Designing an antibody Fv against a GNAT family acetyltransferase

The target acetyltransferase: MIKENDIYSLIHYEYGLPYSGDYNGMRYRIARNPLERVFGKKEKGEATLETTVWKGPFAFDTTTEEKITKEFPFTEEGRLELVEWLNAMYETDKDKWKTGKISNVLKS

The starting Fv: VH: QVQLVQSGGGVVQPGRSLKLSCLASGYTFTDYFMNWVKQRPGRGLEWIGRIYPKIGATHYNQDFKDRFTISRDKSKNTLYLQMNSLRPEDTAVYYCAREVYLRFVDWGQGTLVTVSS VL: DIQMTQSPSTLSASVGDRVTITCKASENIERLLSWYQQKPGKAPKLLIYGASNLHTGVPSRFSGSGSGTDFTLTISSLQPDDFATYYCGQLVYLPHTFGQGTKVEVK

In silico complex, binder last:
Amino acid sequence: MIKENDIYSLIHYEYGLPYSGDYNGMRYRIARNPLERVFGKKEKGEATLETTVWKGPFAFDTTTEEKITKEFPFTEEGRLELVEWLNAMYETDKDKWKTGKISNVLKS
Amino acid sequence: QVQLVQSGGGVVQPGRSLKLSCLASGYTFTDYFMNWVKQRPGRGLEWIGRIYPKIGATHYNQDFKDRFTISRDKSKNTLYLQMNSLRPEDTAVYYCAREVYLRFVDWGQGTLVTVSS
Amino acid sequence: DIQMTQSPSTLSASVGDRVTITCKASENIERLLSWYQQKPGKAPKLLIYGASNLHTGVPSRFSGSGSGTDFTLTISSLQPDDFATYYCGQLVYLPHTFGQGTKVEVK
Repeated sequence: MIKENDIYSLIHYEYGLPYSGDYNGMRYRIARNPLERVFGKKEKGEATLETTVWKGPFAFDTTTEEKITKEFPFTEEGRLELVEWLNAMYETDKDKWKTGKISNVLKS
Repeated sequence: QVQLVQSGGGVVQPGRSLKLSCLASGYTFTDYFMNWVKQRPGRGLEWIGRIYPKIGATHYNQDFKDRFTISRDKSKNTLYLQMNSLRPEDTAVYYCAREVYLRFVDWGQGTLVTVSS
Repeated sequence: DIQMTQSPSTLSASVGDRVTITCKASENIERLLSWYQQKPGKAPKLLIYGASNLHTGVPSRFSGSGSGTDFTLTISSLQPDDFATYYCGQLVYLPHTFGQGTKVEVK
């Protein structure tokens, strides 16, 4: 399963650094939304944690697979929620995600 | 095997308080959201709120937020529901439930609370 | 808030019948829909998660389908043990919400 410590702290995302992972063929990306801070009236509380999943093995920018995206509060609670969502997405369609493992793609 | 054993119910007068308990065993208590769910007699299920025991983070249904408080004791593997200013419409069975990947996998046996003058 | 609407509210059926219950979410929840069974005086039990995955120990006569907003629970051949109330539920959004329930009664 994906654990809360596998995905970095809020500080990582606050600096506009996304993270992309792979869990048994389910690729995922977590990023601040908006990705970069824009100087002005927007505060940290207006940002979200944008979380996307797709079938692997390819990267976010190169994949042709369907992307499913959900926004979470930019808070520690929201970080816990997105981990729960990632695991729920995996458990719902395990057989689909497993076809996205690099080992399975190379075999076919 | 996961067990959720509930206690603390009873008959109370309107305006009084009651604290329900849910003792967890068979899993790492601090790693899962724990929830409270209300069911009035002959009615459906209504979510009250949840807590993440590791850090104590809570979320509430707004209908309950003013009068009900969810807490836990990590050393006792116990979830609590503090209910204040009880009203007749709070008469219900209250369930604790373990949330695993956005579903309620394990449920306590339920605790009856009756609010009656 | 996401509203979960079940149909029908009550269903009369005989042993051996095919039973179909529907659940509609007011917003897209992907396939993150669960079904619960509850008998009088008992806690709910998880039957199906992720729209179509049977929870451990659930008989294969139960099946689920759907995605997005429209979901179905089917009992292919109703057994005496299946007379109960069934709830759909979603935990994707806060507050977590349930359908109003469908009571399956002896005809």

The site is largely helical and acidic, with Glu77, Glu81, Glu84 and Glu91 lying among the nonpolar Leu80, Trp85, Ala88 and Met89. Binder residues carry HC or LC for heavy or light chain, target residues have no prefix, and numbering is sequential along each chain.

All structures and binding outcomes here are computed, not measured. Each variant is made from the incumbent, the best design so far, and compared with it.

1. Would HC Arg50 to Ile, replacing a side chain that only grazes Glu81, change how the Fv binds? Yes, predicted binding is far weaker, and the starting design stays. The Fv adopts a different pose, with the isoleucine against Phe39. A positive charge here may help orient it on the acidic site.

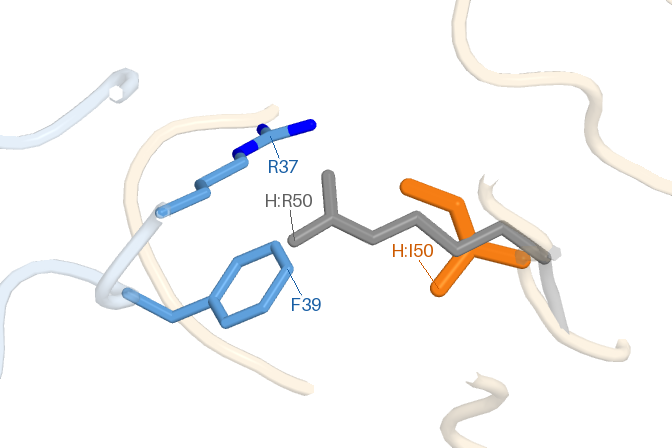
HC Arg50 to Ile near Arg37 and Phe39, with the old binder laid onto the new pose (old side chain gray, new orange, target residues blue). Throughout, dashed lines are the polar contacts of just the one model drawn; some don't hold up in repeat predictions, and the text doesn't count them.

2. LC Arg31 rests on Thr92 and forms a salt bridge with Asp93. In your view, does LC Arg31 to Met make the Fv stick better? No, modelled binding is worse. Methionine hardly reaches either residue, and HC His59 loses its hydrogen bond to Glu81. The missing charge pair is the likely cost.

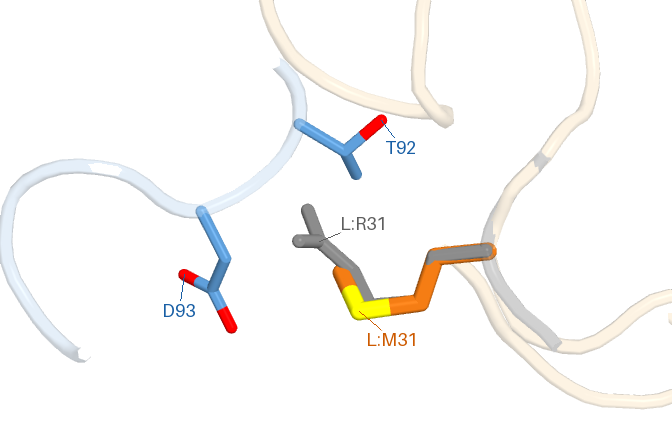
LC Arg31 to Met, with Thr92 and Asp93.

3. HC Leu102 packs against Glu84, Trp85 and Ala88, its backbone hydrogen bonding to Glu84. HC Arg103 brushes Glu91, and LC Leu32 covers Ala88 and Met89. How do HC Leu102 to Val, HC Arg103 to Asn and LC Leu32 to Val affect the favourability of binding? It drops sharply in the prediction, and no reliable pose emerges. Shortening both leucines may uncover the nonpolar patch, though no single mutation can be blamed.

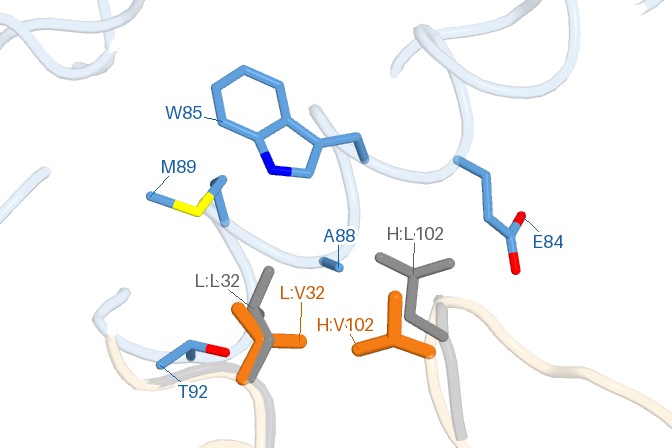
HC Leu102 to Val and LC Leu32 to Val, laid onto the earlier pose by Trp85, Ala88 and Met89.

4. HC Tyr101 touches Met1, Asn87, Ala88 and Glu91, and its backbone hydrogen bonds to Glu84. Could HC Tyr101 to Ser weaken the interaction? Unlikely; it is predicted to strengthen it, and this variant becomes the incumbent. Serine keeps the backbone bond and the packing on Asn87 and Ala88. It also hydrogen bonds to Glu91, which gains a salt bridge from HC Arg103. These polar contacts plausibly outweigh the lost ring.

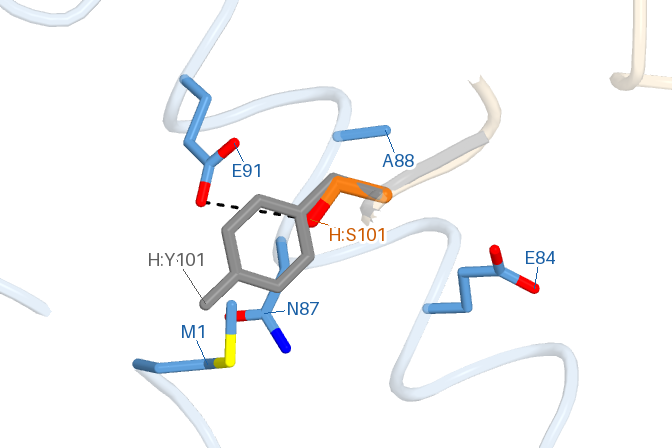
HC Tyr101 to Ser, with Met1, Glu84, Asn87, Ala88 and Glu91.

5. HC Ala57 sits against Glu77. Would HC Ala57 to Asn leave the Fv binding any differently? Yes, more weakly, by the prediction. Asparagine scarcely meets Glu77, and LC Glu30 comes off Ile68. The larger, polar group probably fits less snugly than a methyl.

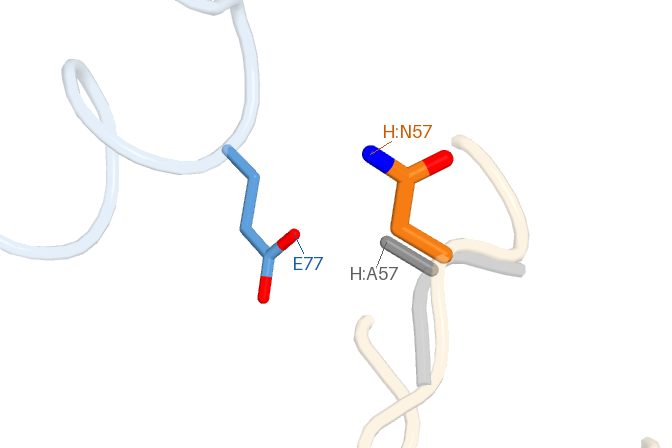
HC Ala57 to Asn, with Glu77.

6. HC Lys54 forms a salt bridge with Glu4, while HC Leu102 lies on Glu84, Trp85 and Ala88. Do HC Lys54 to Ser and HC Leu102 to Met improve the grip? No, computed binding is much worse, with no dependable pose. Losing the charge, losing leucine's branched shape, or both could be responsible.

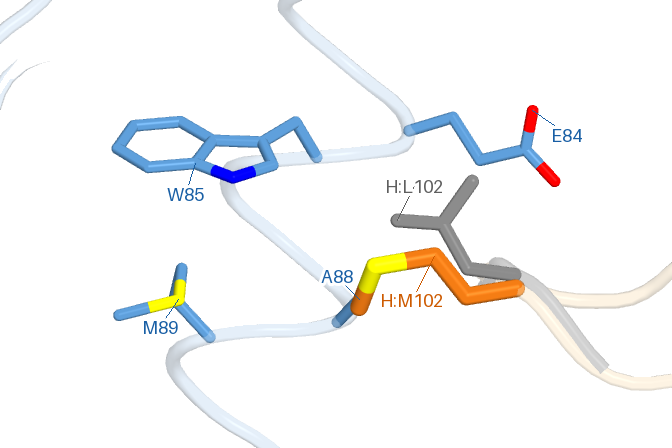
HC Leu102 to Met, laid onto the earlier pose by Glu84, Trp85, Ala88 and Met89.

7. HC Tyr52 contacts Leu80, HC Val100 grazes Glu84, and LC Leu32 covers Ala88 and Met89. What do HC Tyr52 to Arg, HC Val100 to Phe and LC Leu32 to Ile do to affinity? It is predicted to fall steeply. The arginine bridges to Glu4 and Glu84, the phenylalanine reaches Met1, and the isoleucine keeps leucine's partners. However, the hydrogen bonds from HC Ser101 to Glu91 and from the HC Leu102 backbone to Glu84 vanish, suggesting that the new contacts come at the price of unseating CDR-H3.

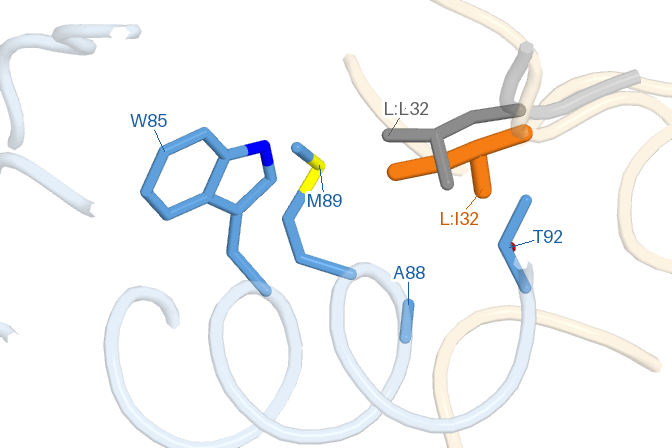
LC Leu32 to Ile, with Trp85, Ala88, Met89 and Thr92.

8. HC His59 hydrogen bonds to Glu81, and HC Glu99 lies against the similarly charged Glu84. Could HC His59 to Phe with HC Glu99 to Arg weaken binding? Unlikely; modelled binding strengthens, giving a new incumbent. The phenylalanine makes no lasting contact, but the arginine forms salt bridges with Glu81 and Glu84. HC Tyr52 also gains a hydrogen bond to Glu4, and HC Ile55 meets Glu76. Turning repulsion into attraction is a likely explanation, although this pair does not isolate it.

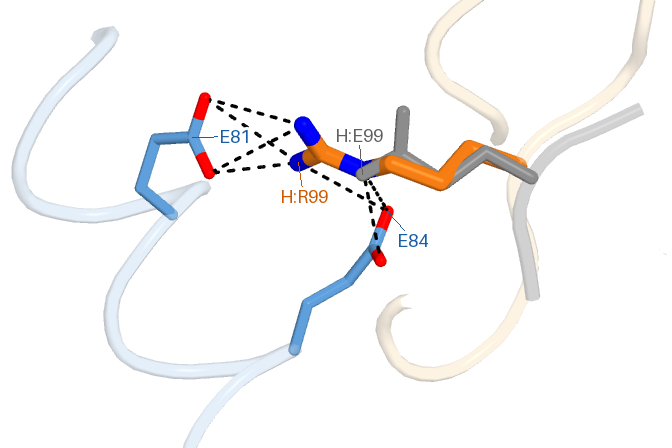
HC Glu99 to Arg, with Glu81 and Glu84.

9. HC Phe33 rests on Leu80 and Glu81, and LC Tyr93 skims Lys70. Would HC Phe33 to Ile with LC Tyr93 to Ser alter binding? Yes, it is expected to be far weaker. Isoleucine keeps only Leu80, serine still skims Lys70, and HC Ile55 leaves Glu76. The broad phenylalanine ring may cover the helix better, though either mutation could contribute.

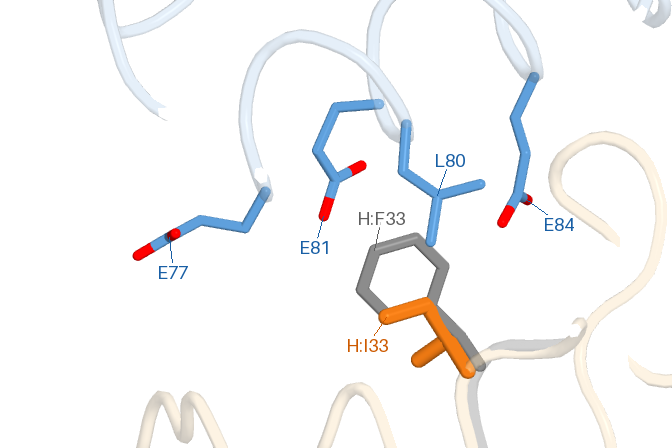
HC Phe33 to Ile, with Glu77, Leu80, Glu81 and Glu84.

10. HC Ser101 touches Asn87 and Ala88 and hydrogen bonds to Glu84 and Glu91. LC Glu30 meets Ile68, and LC His96 has no stable target partner. Would you say HC Ser101 to Phe, LC Glu30 to Gln and LC His96 to Gly make the Fv stick better? Yes, predicted binding improves, and all three enter the incumbent. Phenylalanine spans Met1, Asn87, Ala88 and Glu91 and keeps the backbone bond to Glu84. Glutamine stays on Ile68, and glycine has no steady contact. HC Phe33 gains packing on Glu84, LC Arg31 on Asp93 and LC Tyr93 on Lys70. Broader packing may repay the lost hydrogen bond and salt bridge to Glu91, but the credit belongs to the set.

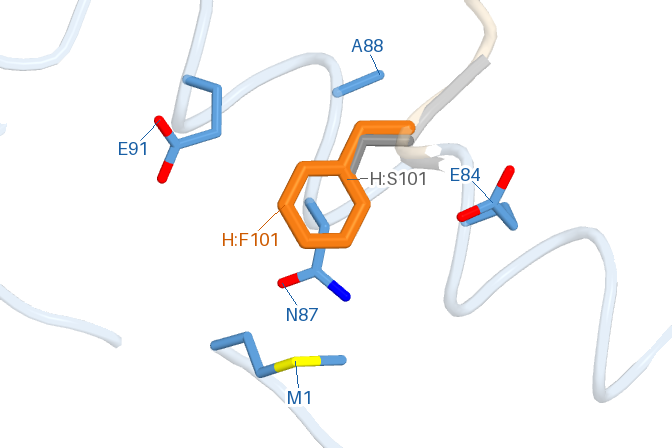
HC Ser101 to Phe, with Met1, Glu84, Asn87, Ala88 and Glu91.

11. HC Phe33 now covers Leu80, Glu81 and Glu84, while HC Phe101 and HC Leu102 pack around Ala88. How is the favourability of binding affected by HC Phe33 to Asn, HC Phe101 to Trp and HC Leu102 to Tyr? It goes down in the model. Tryptophan keeps its predecessor's contacts and tyrosine adds hydrogen bonds to Glu81, but asparagine loses Leu80 and only brushes the glutamates. That lost packing may outweigh the added bonds.

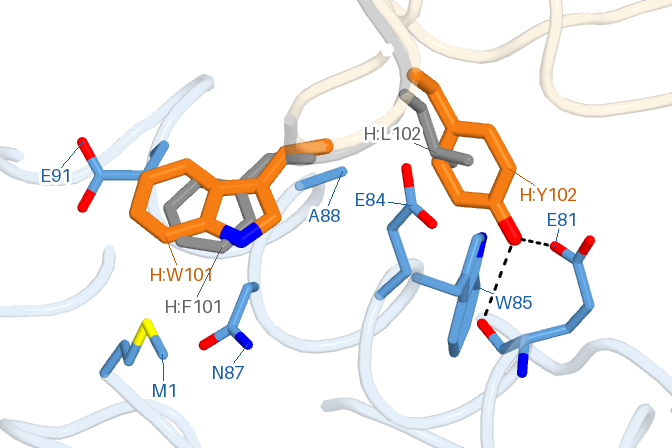
HC Phe101 to Trp and HC Leu102 to Tyr, with Glu81, Glu84, Trp85 and Ala88.

12. HC Arg99 pairs with Glu81 and Glu84. Could HC Arg99 to Gly weaken the interaction? Yes, that is the prediction. Glycine holds neither, HC Arg50 switches from Glu81 to Glu84, and HC Phe33 slips off Leu80 and Glu81. This lone mutation suggests that the arginine contributes in its own right, beyond removing a repulsion.

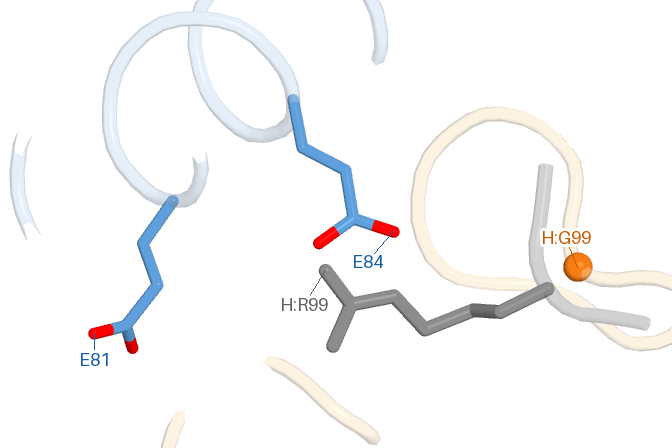
HC Arg99 to Gly, with Glu81 and Glu84.

13. HC Tyr52 lies on Leu80, HC Thr58 grazes Glu77, and LC Leu32 covers Ala88 and Met89. Would HC Tyr52 to Asp, HC Thr58 to Tyr and LC Leu32 to Tyr make any difference? Yes, computed binding is far weaker, and the pose is uncertain. An added acid facing an acidic surface and crowding at the nonpolar patch are both possible causes.

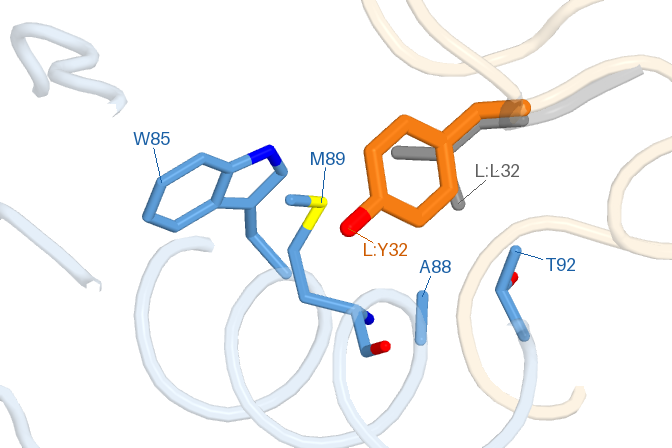
LC Leu32 to Tyr, laid onto the earlier pose by Trp85, Ala88, Met89 and Thr92.

14. HC Phe101 spans Met1, Asn87, Ala88 and Glu91, and LC Gly50 just reaches Thr92. Do HC Phe101 to Thr and LC Gly50 to Pro tighten binding? No, it is predicted to be much worse. Threonine retains only Asn87 and Ala88, losing the backbone bond to Glu84. Proline presses on Thr92, whose backbone bonds to LC Arg31 in place of LC Asn53. Since serine serves well at HC 101, small size alone is a poor explanation; threonine's branching or proline's rigidity may shift the loops.

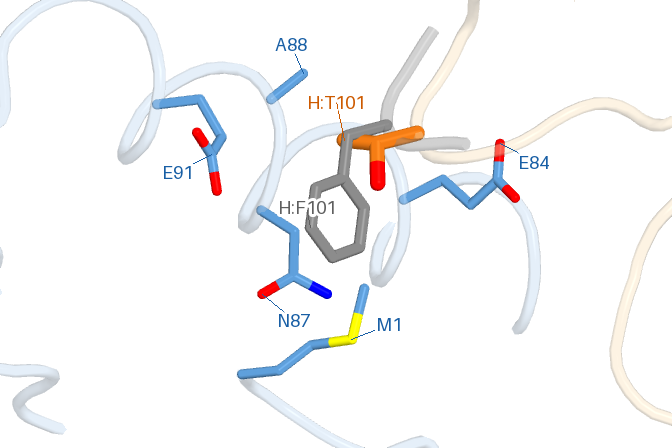
HC Phe101 to Thr, with Met1, Glu84, Asn87, Ala88 and Glu91.

15. HC Arg50 now forms salt bridges with Glu77 and Glu81, and HC Ile55 touches Glu76 and Leu80. How does affinity respond to HC Arg50 to Ala with HC Ile55 to Tyr? It is expected to fall, so the incumbent stands. Tyrosine keeps Leu80 and hydrogen bonds to Glu4, while alanine has no lasting contact. The new bond probably cannot replace the salt bridges.

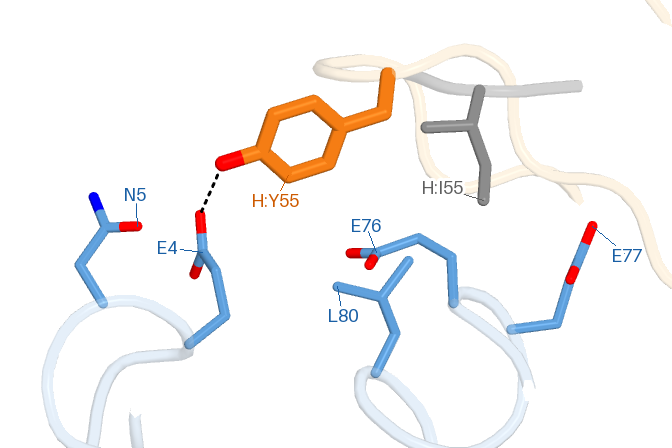
HC Ile55 to Tyr, with Glu4, Glu76 and Leu80.

The best design overall is variant 10, which carries HC Phe59, HC Arg99, HC Phe101, LC Gln30 and LC Gly96. It has a confidently modelled interface and is predicted to bind far better than the start.

Its sequence: VH: QVQLVQSGGGVVQPGRSLKLSCLASGYTFTDYFMNWVKQRPGRGLEWIGRIYPKIGATFYNQDFKDRFTISRDKSKNTLYLQMNSLRPEDTAVYYCARRVFLRFVDWGQGTLVTVSS VL: DIQMTQSPSTLSASVGDRVTITCKASENIQRLLSWYQQKPGKAPKLLIYGASNLHTGVPSRFSGSGSGTDFTLTISSLQPDDFATYYCGQLVYLPGTFGQGTKVEVK

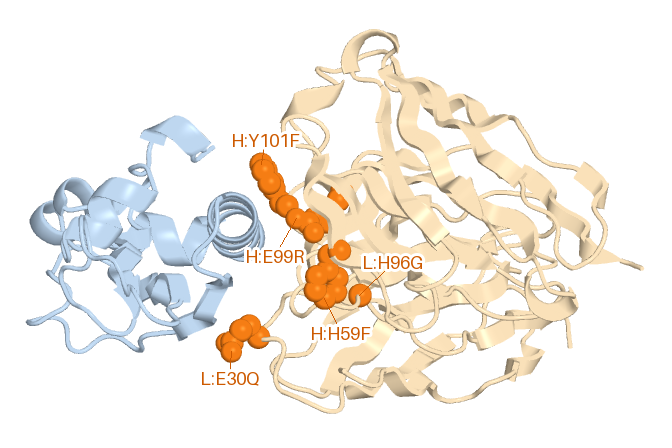
The final complex, with the target pale blue, the binder pale orange and side chains that differ from the start as orange spheres.

What, then, does this target want? The predictions favor positive charges facing its acids: HC Arg99 at Glu81 and Glu84, HC Arg50 at Glu77 and Glu81, and LC Arg31 at Asp93, each supported by a single mutation. They also favor a small side chain at HC 57. With less certainty, because these residues change only alongside others, they favor HC Lys54 at Glu4, aromatic rings at HC 33 and HC 52 over Leu80, and leucines at HC 102 and LC 32 around Ala88. HC 101 accepts either serine or phenylalanine, both of which keep the backbone bond to Glu84.

The predictions argue against placing acids beside the target's glutamates, reshaping the two leucines, or gaining side-chain contacts at the expense of the CDR-H3 backbone bonds to Glu84.